Q: What chemical problem does this site on the HPt domain-containing protein from Bacteroidota pose?

A: Its helices and loops expose greasy side chains close to acidic ones. A nanobody has to cover the first kind while leaving the second with water or polar partners.

Q: The target sequence is: MVDRNNFRETYQIFDQDVIIEIINIYIDEYPEKLEKLARNIQERDLKSLRFNVHNLKGVLSNFSAPEAFEMIRNFEKMVVDLLEGNIQDLDETVFENQLSEIKTAVIKVGEELKTIKQEMEKGEFNFHPNG

The starting nanobody, numbered sequentially rather than by an antibody scheme, is: QVQLQESGGGLVQAGGSLRLSCAASGHTSDLNAAGWFRQAPGKEREFVGAIILSFGAASYADSVKDRFTISRDNAKNTVYLEMNNLKPEDTAVYYCAAFRPTYISSGGSKFITYWGQGTQVTVSS

What are the answers based on?

A: Structures and outcomes are computed, not measured, with binding changes reflecting how a model scores each variant's interface. Each trial is compared with the running best, initially the starting design.

Q: What do F55I and S59H, both in CDR2, do?

A: Predicted binding is greatly reduced, and no reliable pose emerges. Binder F55 originally covers target I22, I25, N62 and F63, while binder S59 lies against target F14 and D15 and hydrogen bonds to the D15 backbone. Losing the broad ring or crowding the serine's place could each be responsible.

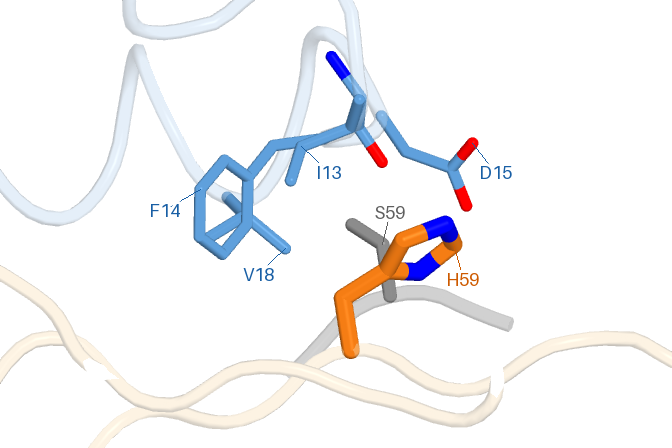
S59H beside target I13, F14, D15 and V18, with the old side chain gray, the new one orange and target residues blue. The close-ups each come from a single predicted structure, whose polar contacts are dashed; some don't hold up in repeat predictions, and the text doesn't count them.

Q: And S59Y with I104Y?

A: This variant is expected to be a much weaker binder, again without a trustworthy pose. One tyrosine replaces the small serine, and the other replaces a CDR3 isoleucine resting on target F69. Either ring may be too bulky.

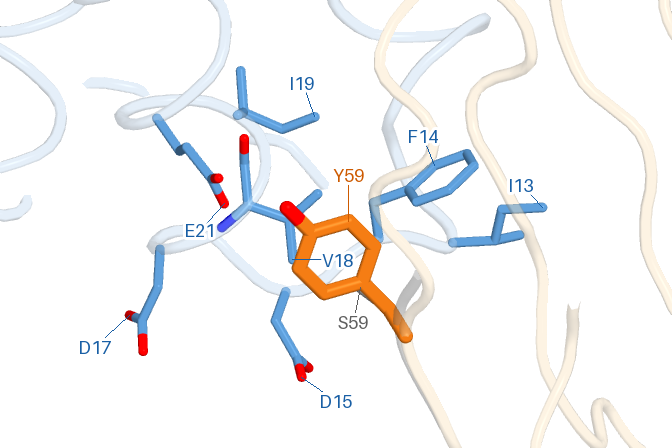
S59Y, laid onto the earlier design's pose, near target F14, D15 and V18.

Q: How do I52G and F111Y fare?

A: They are far inferior by the score, and the binder's placement becomes uncertain. In CDR2, I52 fits among target Y11, F14 and I22, so glycine would leave a hydrophobic gap. That is a plausible cause, though the hydroxyl added to CDR3's F111, which touches target T10, may contribute.

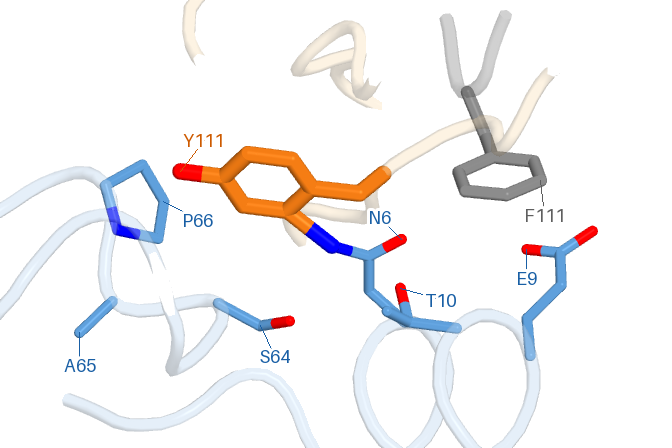
F111Y near target N6, E9 and T10.

Q: What about N32F in CDR1 with I51T in CDR2?

A: The pair is predicted to diminish binding. Binder position 32 trades a hydrogen bond to target Y11 for ring contacts with T10 and Y11, while position 51 only grazes target F14 either way. The ring may fit poorly, or threonine may support CDR2 less well.

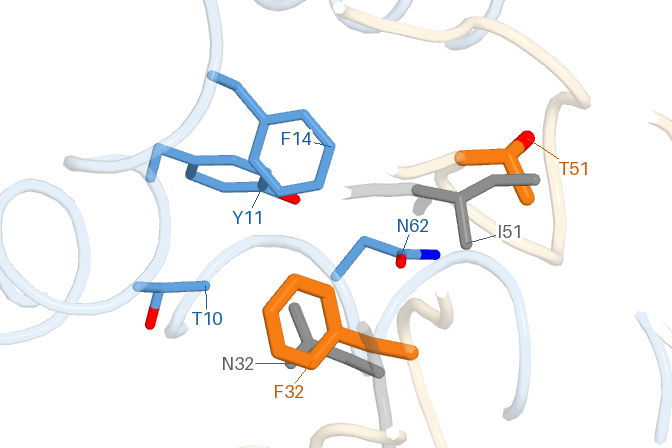
N32F and I51T with target T10, Y11, F14 and N62.

Q: What comes of S106G and F111L in CDR3?

A: Predicted binding is improved, and both mutations enter the running best. Binder L111 touches target E9 as well as T10, the phenylalanine's partner. Position 106 has no lasting target contact before or after. Leucine may fit more easily, or glycine may relax the loop.

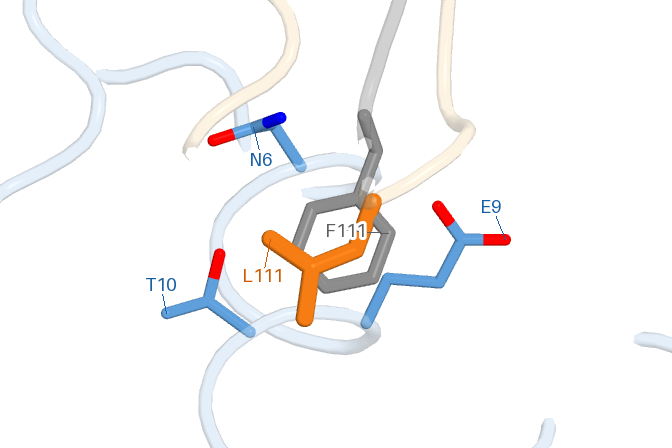
F111L beside target N6, E9 and T10.

Q: Next, I52V with S59D?

A: This design is predicted to bind worse. The shorter valine keeps target F14 but loses Y11 and I22. Binder D59 retains the backbone hydrogen bond and reaches target V18, but puts its negative charge near target D15, whose salt bridge with framework K65 disappears. Both thinner packing and repulsion are plausible costs.

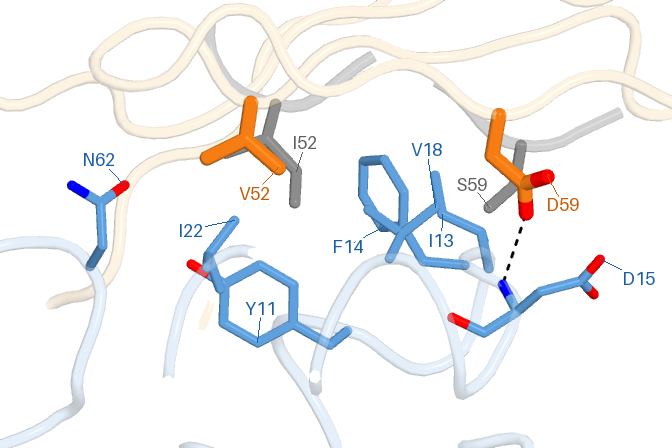
S59D and I52V with target Y11, F14, D15, V18 and I22.

Q: What happens with A50S and F55D in CDR2?

A: Predicted binding is sharply reduced, with no dependable pose. Binder A50 sits against target I13 and F14, and F55 against the patch around target I22, I25 and F63. Both mutations bring polar groups to greasy surfaces, and burying aspartate's charge would probably be especially costly.

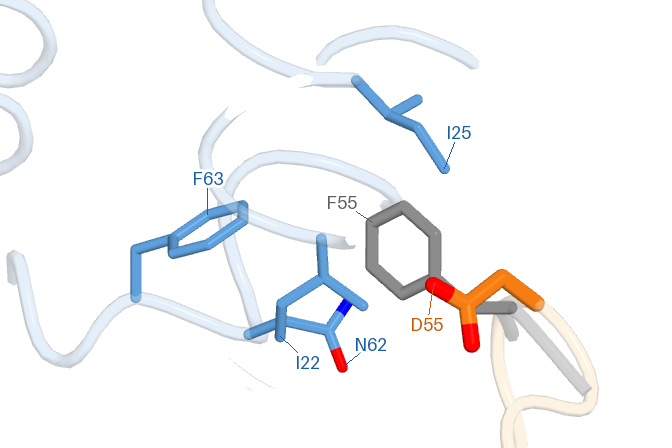
F55D, laid onto the earlier design's pose, near target I22, I25, N62 and F63.

Q: And Y103N with S109Y in CDR3?

A: Predicted binding is essentially unchanged, so neither is kept. Binder Y103 hydrogen bonds to the target S61 backbone and contacts S64, P66 and F69. Asparagine keeps only P66 and adds a hydrogen bond to target N6. Meanwhile, binder position 109 goes from brushing target N6 and E9 to resting on N6 and hydrogen bonding to T10. Gains and losses may cancel.

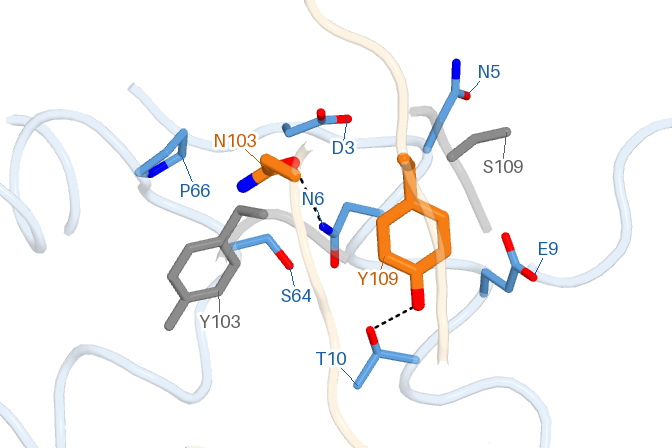
Y103N and S109Y with target N6, T10, S64 and P66.

Q: What does S109V do alone?

A: It is predicted to boost binding and joins the running best. Unlike the serine, valine nestles against target D3, N6, S64 and P66. Binder Y103 also gains contact with target S61, a hydrogen bond to the S64 backbone, and another from its own backbone to target R73. A compact, branched side chain seems to fill this space and settle the loop.

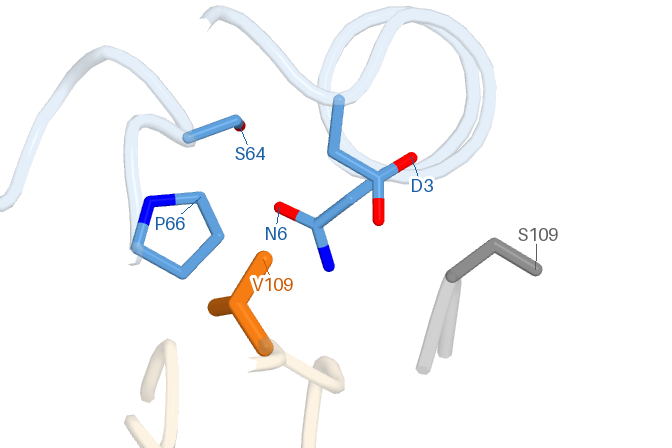
S109V with target D3, N6, S64 and P66, the old binder laid onto the new pose.

Q: How about G108A and V109L in the same loop?

A: The result is expected to be a far weaker binder. Leucine keeps target N6 and S64 but loses D3 and P66, and alanine loses glycine's faint touch on P66. Hydrogen bonds also vanish from binder N32 to target Y11 and N62, and from binder Y103 to the target S61 backbone. The added bulk may shift the binder out of position.

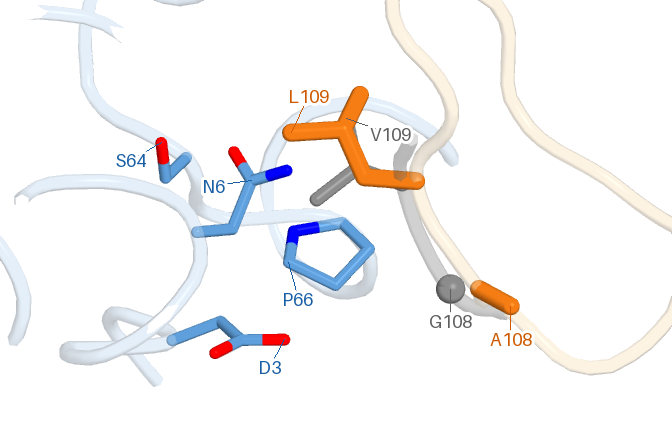
V109L and G108A near target D3, N6, S64 and P66.

Q: What about S59D by itself?

A: It is predicted to bind much worse. Aspartate again keeps serine's contacts and adds target V18, but sits close to the acidic target D15. Binder N32 loses its hydrogen bond to target N62, and binder Y103 those to target S64 and R73. With the mutation isolated, charge repulsion is the likely explanation.

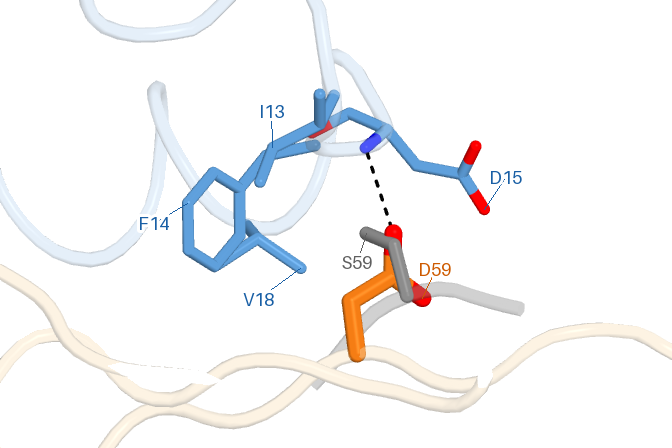
S59D beside target I13, F14, D15 and V18.

Q: And K110R in CDR3?

A: It is about level by the score and is not carried forward. Both side chains are positive and only skim target N6, so the swap changes little at the interface.

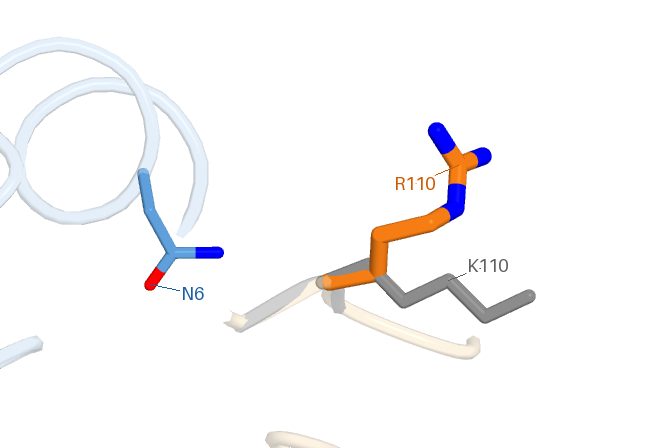
K110R near target N6.

Q: What do N32V in CDR1 and A57L in CDR2 do?

A: Together they are superior by the score, and the running best takes both. Valine gives up hydrogen bonds to target Y11 and N62 and rests against N62 instead. Leucine reaches target E21, whereas alanine only grazed F14 and V18. Binder Y103 gains contact with target S64, while binder S54 loses a hydrogen bond to target N62. Nonpolar contact may outweigh the lost bonds, but neither mutation can be credited alone.

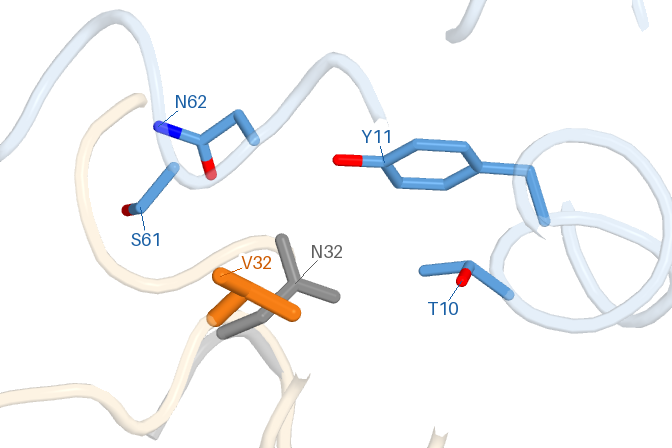
N32V with target T10, Y11, S61 and N62.

Q: How do D30N in CDR1 and G108S in CDR3 compare?

A: Predicted binding stays about the same, and the running best stands. Binder N30 brushes target S61 and F69, where aspartate had no steady contact, and S108 touches target P66 as lightly as glycine does. Both appear to lie at the interface's margin.

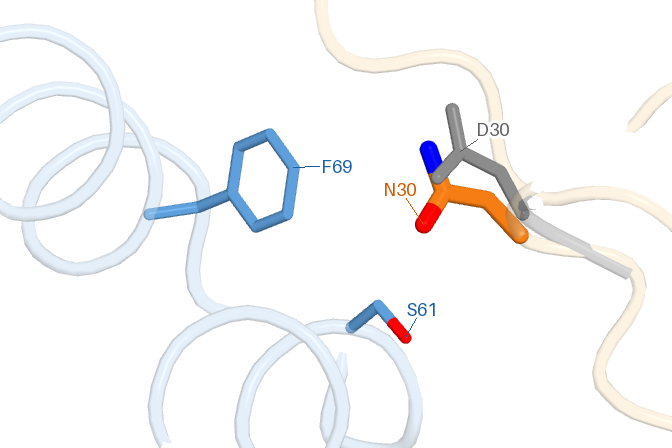
D30N near target S61 and F69.

Q: What about I51F and S54T in CDR2?

A: They are predicted to bind about equally well and are not retained. Position 51 still just grazes target F14. Threonine turns serine's faint contact with target N62 into a hydrogen bond and touches target V59. Binder L57 gains target V18 and the bridge from binder K65 to target D15 returns, but binder A50 loses target I13. The contacts do not explain why these gains bring no benefit.

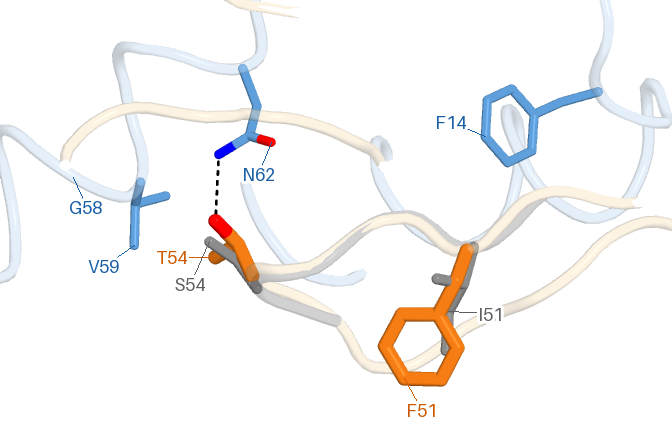
S54T and I51F with target F14, G58, V59 and N62.

Q: And S105F with L111F in CDR3?

A: Predicted binding is reduced, so both are dropped. Binder F105 loses serine's slight contacts with target E70 and R73, and the backbone of binder Y103 loses its hydrogen bond to R73. F111 touches target E9 and T10 just as leucine does, so a disturbance around position 105 may be the cause.

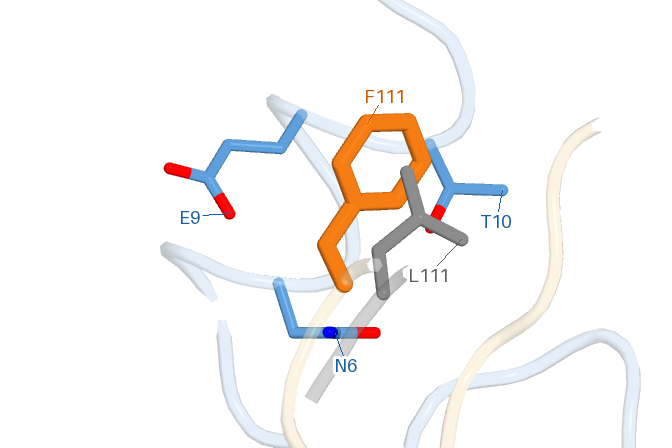
L111F beside target N6, E9 and T10.

Q: Which design is best overall?

A: The one carrying N32V, A57L, S106G, S109V and F111L. It is expected to be a much stronger binder than the start, and its interface is modelled with confidence.

Its sequence is: QVQLQESGGGLVQAGGSLRLSCAASGHTSDLVAAGWFRQAPGKEREFVGAIILSFGLASYADSVKDRFTISRDNAKNTVYLEMNNLKPEDTAVYYCAAFRPTYISGGGVKLITYWGQGTQVTVSS

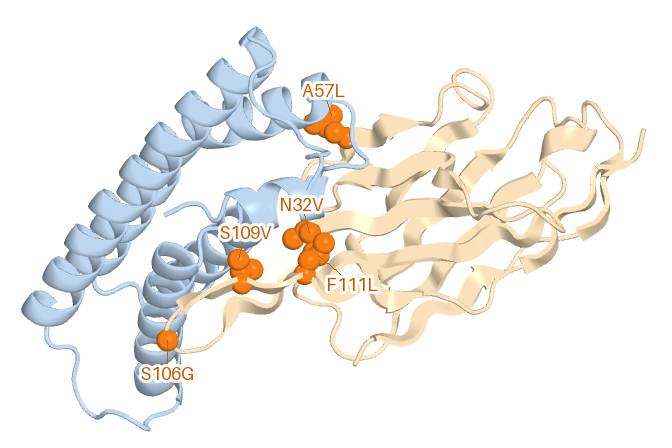
The final complex, with the target pale blue, the binder pale orange and side chains that differ from the start as orange spheres.

Q: What does this target want from a binder?

A: The predictions favor a hydrophobic core, with binder A33, F47, A50 and F99 around target I13 and F14, I52 reaching target Y11 and I22, and an aromatic F55 over target I22, I25 and F63. They favor a small, neutral serine at binder position 59, bonded to the target D15 backbone. In CDR3, Y103 supplies a ring and hydrogen bonds, and compact V109 against target D3, N6, S64 and P66 is the one isolated gain. Aliphatic side chains at binder positions 32, 57 and 111 are favored too, though only as parts of pairs.

The clearest thing to avoid is negative charge beside target D15. Paired mutations also argue, less firmly, against rings at binder position 59, shrinking I52, replacing F55, and adding bulk at 108 and 109 together.